# Replacements in a minibinder against an Agaricomycetes transporter

The target is a transporter from Agaricomycetes, or possibly one domain of it.

Target sequence: MLHTTPDDVWDIIIRVHVRAPFRLVRAAAPHMRIKGNTENRSIINVSSTSGLHGNVGQANYAAAKAAVIGFTKTICKEWGPFGVRANTVAFGFVQTRLTAAKEAGASIEIAGKKVALGIPQAPAGKGLNPFVGIPLGRSATPDEAAGAVVFLASPLASFVSGHTLEVTGGAGI

Starting binder sequence: MRIVSNTVFFQDKKGDDKLLTLISYINEDGEQRFKFLYFLNGKLIDEVISEDLDEFAEESLSLFFS

Every structure and binding effect described here is predicted by computation, not measured.

## I3V and L53H

The variant with I3V and L53H scores below the starting design. In the binder's N-terminal loop, I3 rests against target I13, V16 and H17, whereas the shorter valine holds no lasting contact. In the binder's helix, H53 keeps leucine's contact with target R23 and adds hydrogen bonds to the backbone of A20 and L24. The lost loop packing may outweigh these additions. The starting design remains the running best.

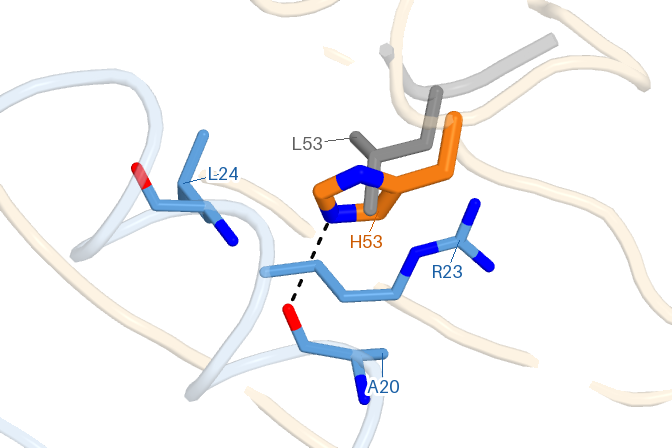
L53H beside target A20, R23 and L24, with the old side chain gray, the new one orange and target residues blue. In every panel, a dashed line is a polar contact in that particular model; the text counts only contacts that most of the models share.

## I3N and L22I

Predicted affinity is far lower with I3N and L22I. Before the change, binder I3 touches target I13, V16 and H17, and binder L22, on strand 2, meets target L24. The variant cannot be placed reliably on the target, so there are no new contacts to interpret.

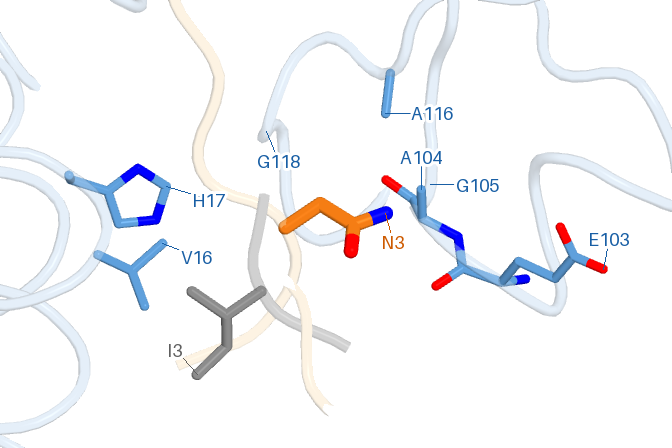
I3N laid onto the earlier design's pose, near target V16, H17, A116 and G118.

## D12R and V48A

Together, D12R and V48A are expected to help. On binder strand 1, R12 preserves the backbone hydrogen bond to target N40 and also reaches P155, while nearby binder F10 gains target S154 and P155. Position 48, on strand 4, has no persistent target contact with either side chain. Added packing around the target loop is a plausible cause, though neither replacement is tested alone. Both pass into the new running best.

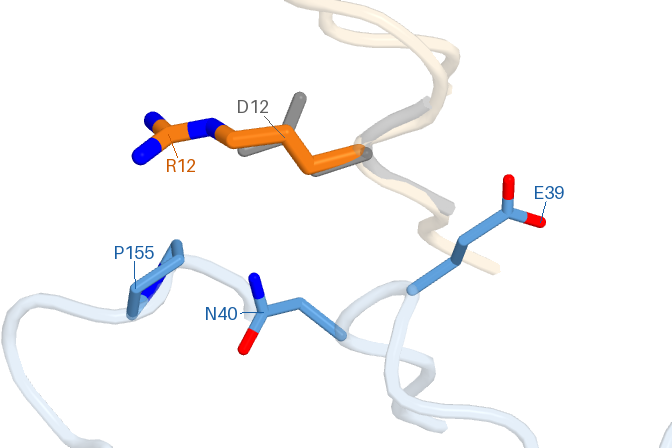
D12R with target E39, N40 and P155.

## F9Y and F10Y

Adding two hydroxyl groups to strand 1 through F9Y and F10Y is predicted to be deleterious. Binder F9 sits among target V25, A28, M32 and I43. Tyrosine keeps these neighbors and hydrogen-bonds to the backbone of target L24 and V25, while binder Y10 trades target P155 for N40. The new bonds may not repay the cost of taking a hydroxyl out of water into nonpolar surroundings.

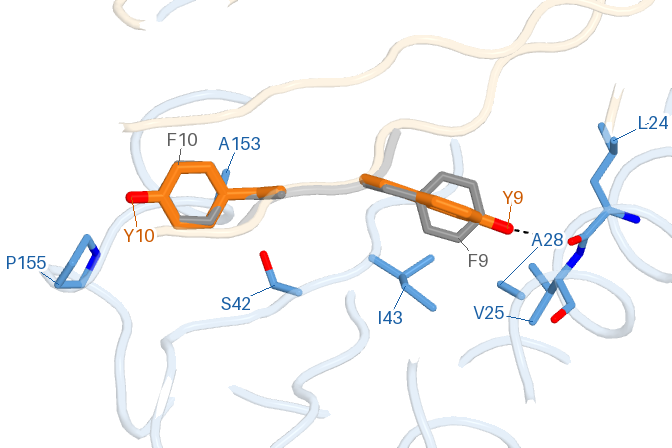
F9Y and F10Y among target L24, V25, A28, I43, A153 and P155.

## R12Y and L53Y

The pair R12Y and L53Y scores below the running best. Binder Y12 retains the backbone bond to target N40 but lets go of P155, and binder F10 loses target S154 and P155. On the helix, Y53 adds hydrogen bonds to the backbone of target R23 and L24, which apparently do not make up for the lost loop packing.

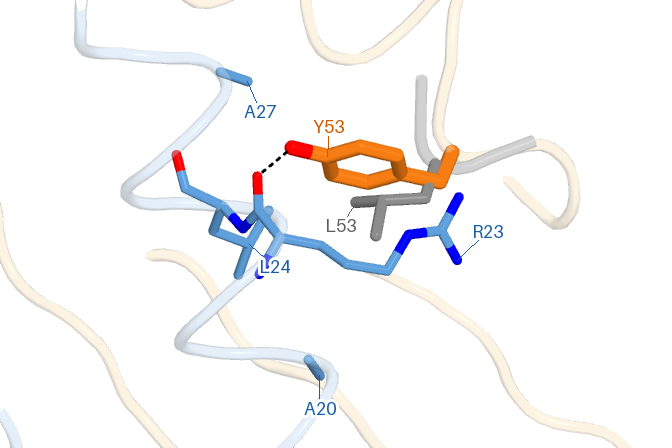
L53Y with target A20, R23, L24 and A27.

## I3D, N6A, Q11E and L37E

Predicted affinity is far higher with I3D, N6A, Q11E and L37E. On binder strand 1, A6 gives up asparagine's hydrogen bond to target A116, keeps its backbone pairing with V46 and gains packing against L117. A methyl group plausibly suits this nonpolar spot.

Binder E11 loses a hydrogen bond to target E39 but stays against R41, whose charge it complements. On strand 3, E37 leaves target K113 and only grazes K114 and V115, although an acid may be welcome near these lysines. Binder D3 retains only target I13. The gain cannot be assigned to any one replacement, and all four are carried forward in the running best.

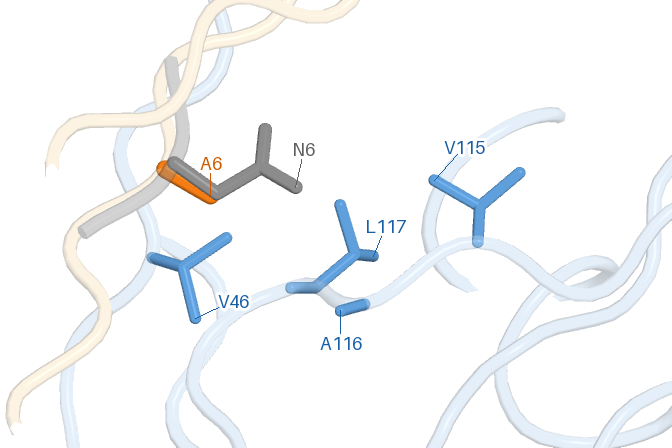
N6A with target V46, V115, A116 and L117.

## R2N, D3M, E11D and K14R

The combination of R2N, D3M, E11D and K14R is expected to hurt greatly. In the binder's loops, N2 gains a backbone hydrogen bond to target H17, M3 touches target I12 and I13, and R14 loses a faint contact with target E39. Binder D11 forms a salt bridge with target R41 but also lies near the acidic E39. That repulsion may contribute, along with packing lost at target I110, L117 and G118.

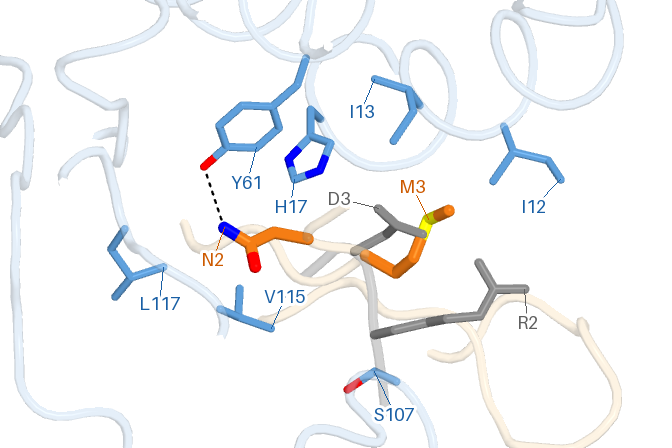
D3M and R2N near target I12, I13, H17 and L117.

## F9K, L22R, I26A and E37Y

With F9K, L22R, I26A and E37Y, the variant scores far below the running best. It has no dependable modelled position, so only the old contacts offer clues. Binder F9 fills a hydrophobic pocket, while on strand 2, L22 covers target L24 and I26 covers target I12 and V16. Putting charges at two of these positions and shortening the third probably removes much of the nonpolar fit.

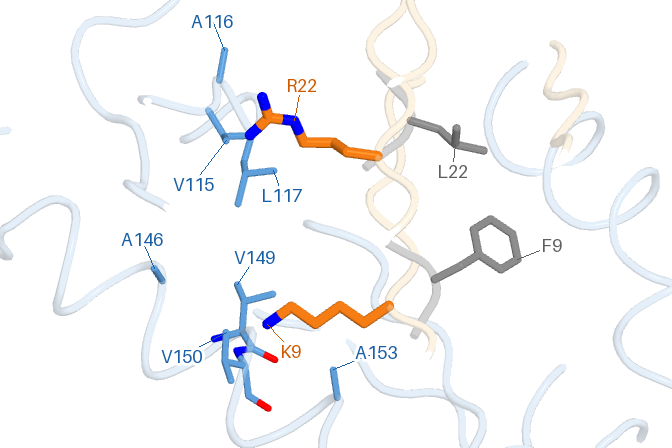
F9K and L22R laid onto the earlier design's pose, with target V115, L117, V149 and A153.

## E47Y and F56D

E47Y with F56D is predicted to be strongly deleterious. Binder position 47, on strand 4, makes no stable target contact before or after. On the helix, F56 lies against target L24. Aspartate loses that contact, and binder L53 loses it too. Although binder T7 and F9 now touch this leucine, a short acid seems a poor substitute for an aromatic ring beside it.

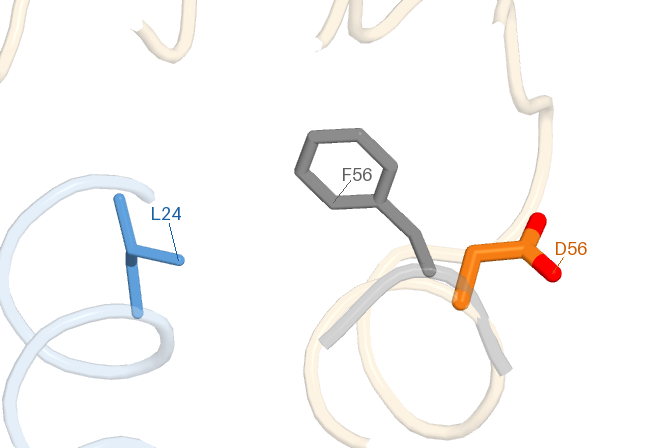
F56D with target L24.

## R2W, F34M, E37L and L53P

Predicted affinity falls with R2W, F34M, E37L and L53P. The binder shifts on the target, with W2 meeting target L117 and G118 and strand 3 residue M34 meeting target L24. Binder L37 finds no regular partner, and P53 gives up target A20, R23 and L24. Proline also constrains the backbone, so it may disturb how the helix sits.

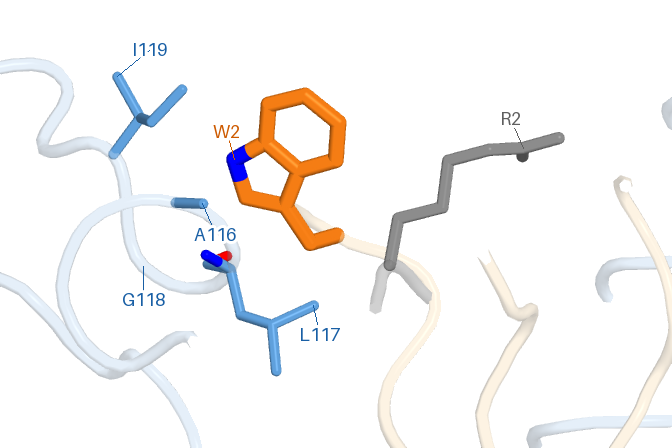
R2W near target A116, L117, G118 and I119, with the old binder laid onto the new pose.

## E37L and L61V

The replacements E37L and L61V are expected to hurt considerably. Binder L37 loses glutamate's charge and its light contact with target K114 and V115. On the helix, V61 still touches target A27 and A28 and adds H31, so local contacts explain little. Valine's lower helix propensity may matter, as may the loss of packing between the binder's N-terminal segment and target I13, L117 and G118.

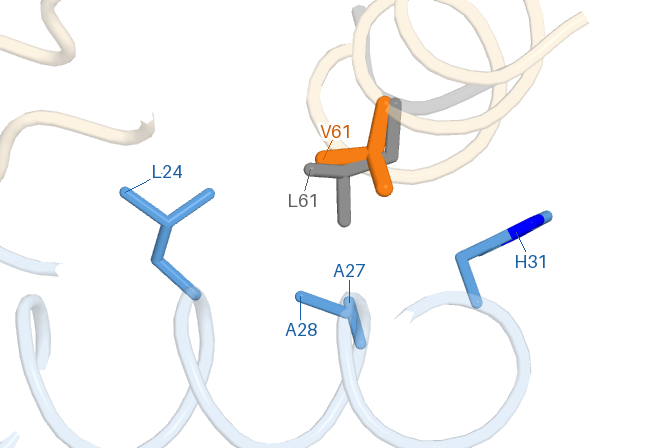
L61V with target L24, A27, A28 and H31.

## D3T and S24L

A variant carrying D3T and S24L scores far below the running best. Binder T3 loses target I13. On strand 2, serine skims target V16 and A20, while the larger leucine skims only V16. Contacts with target L117, G118 and P155 disappear as others form with H17, N40 and I44. These mixed changes do not clearly account for so large a drop.

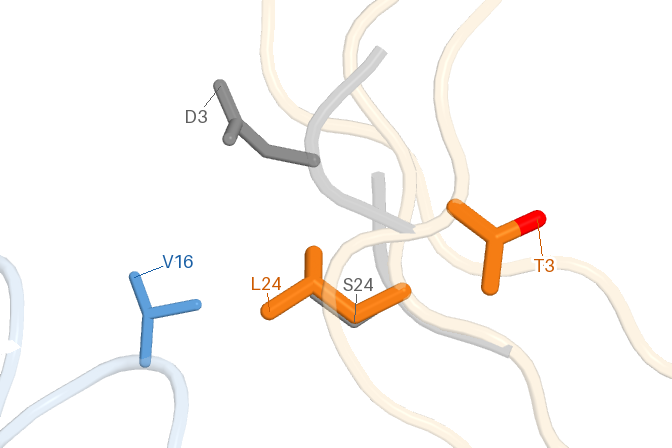
D3T and S24L with target V16, the old binder laid onto the new pose.

## D3N and A6Q

Predicted affinity is lower for D3N with A6Q. Binder N3 still touches target I13 but lacks aspartate's charge. Binder Q6 keeps its backbone pairing with target V46 yet loses L117, and binder V4 loses target G118. Like the original asparagine, glutamine misses the leucine that alanine reaches, suggesting that an amide suits this site less well.

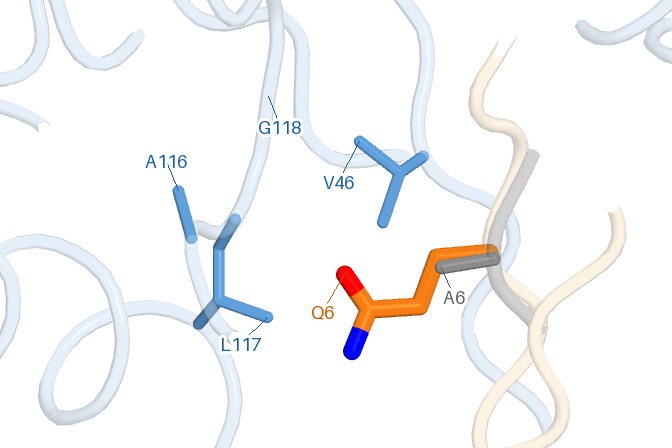
A6Q with target V46, A116, L117 and G118.

## F9L and E37Q

F9L and E37Q are together predicted to be deleterious. Where binder F9 spans target V25, A28, M32 and I43, leucine reaches only I43. Hydrophobicity alone thus seems insufficient, and the pocket may need the ring's size and shape. Binder Q37 also loses the charge and glancing contact near target K114, which could contribute.

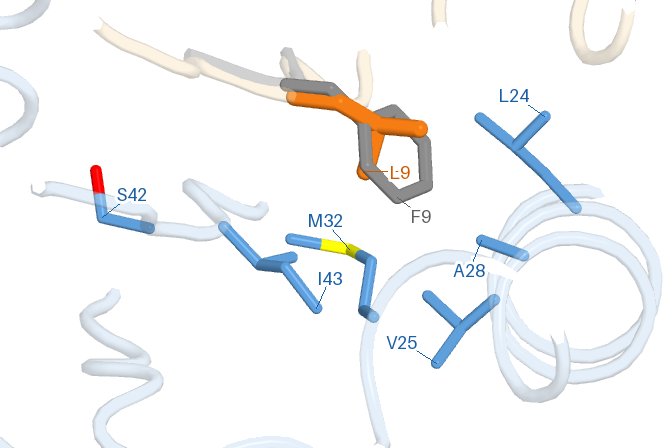
F9L among target V25, A28, M32 and I43.

## V4H, S5W, I23W and I26Y

Enlarging four side chains through V4H, S5W, I23W and I26Y lowers predicted affinity sharply. Binder H4 trades target G118 for a backbone bond to H17, and binder W5 extends across target A20, P21 and L24. However, the binder moves. On strand 2, W23 has no lasting contact and Y26 only brushes target I12 and V16, while binder Q32 loses target R15 and V16. The added bulk may displace the sheet.

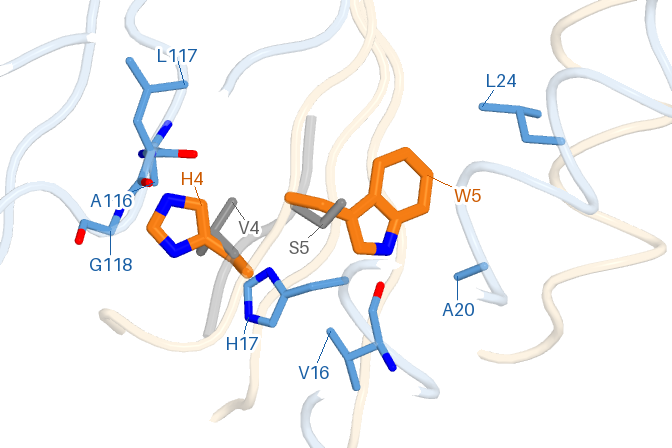
V4H and S5W near target V16, H17, A20, L24 and L117.

## D3S, A6G, R12K and L53M

The set D3S, A6G, R12K and L53M is expected to hurt. In a shifted pose, binder S3 exchanges target I13 for marginal contacts. Binder G6 and K12 keep their backbone hydrogen bonds, but the former loses packing against target V46 and L117, and the latter against P155. Binder M53 retains leucine's partners. The result suggests that strand pairing benefits from the side chains around it.

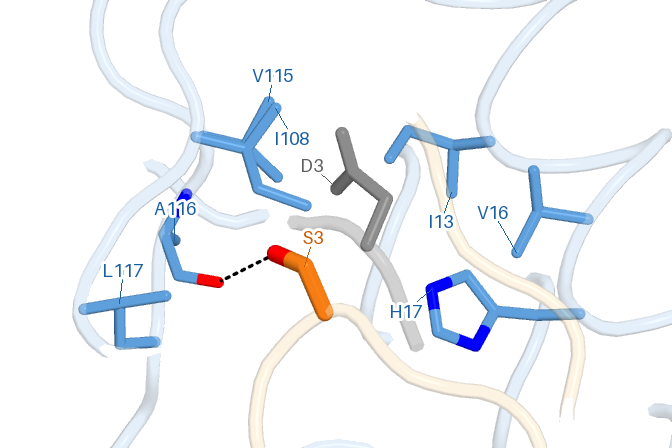
D3S near target I13, V16, H17 and L117.

## E37D and F56T

The variant with E37D and F56T scores below the running best. Binder D37 keeps the negative charge but no longer reaches target K114 and V115. On the helix, T56 loses target L24, although binder F36 now touches it. Both replacements shorten a side chain, and either loss of reach could be responsible.

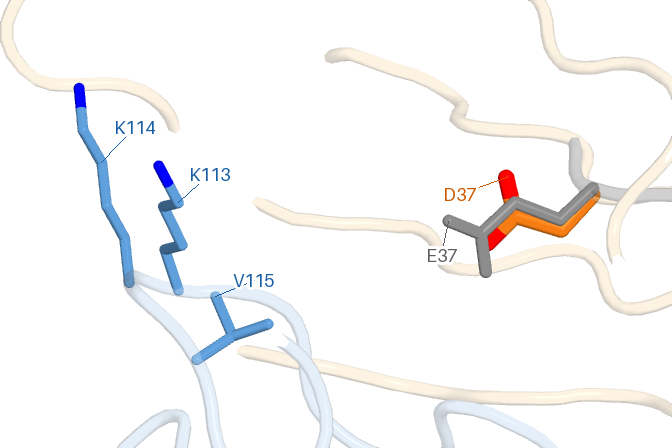
E37D with target K113, K114 and V115.

## The resulting design

The best design overall carries I3D, N6A, Q11E, D12R, L37E and V48A. Its predicted affinity is far higher than that of the starting design, and its interface is modelled with confidence.

Final binder sequence: MRDVSATVFFERKKGDDKLLTLISYINEDGEQRFKFEYFLNGKLIDEAISEDLDEFAEESLSLFFS

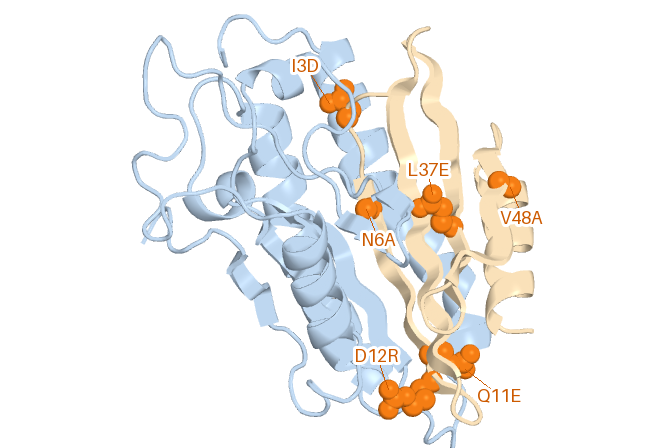
The whole final complex, with the target pale blue, the binder pale orange and side chains that differ from the start as orange spheres.

## What this target wants from a binder

The predictions favor a binder strand that pairs through its backbone at positions 6, 8, 10 and 12 with target V46, I44, S42 and N40. Because every variant combines replacements, the side-chain preferences are inferences. Along this strand, they point to a small nonpolar alanine at 6, phenylalanine at 9 to fill the hydrophobic pocket, glutamate at 11 beside target R41, and F10 and R12 against target P155.

On the binder's helix, the favored design presents nonpolar L53, F56, L61 and F65 to the target helix running from A20 to M32, with binder D54 forming a salt bridge to target R23. Binder L22 and I26 extend the nonpolar surface. Aspartate at 3 and glutamate at 37 also belong to the favored combination, though their sparse contacts do not establish why.

The predictions disfavor variants that put charged or smaller residues at binder positions 9 and 56, replace the helix leucines at 53 and 61, or crowd positions 4, 5, 23 and 26 with large rings. Extra hydrogen bonds are not expected to help much when existing packing is lost along with them.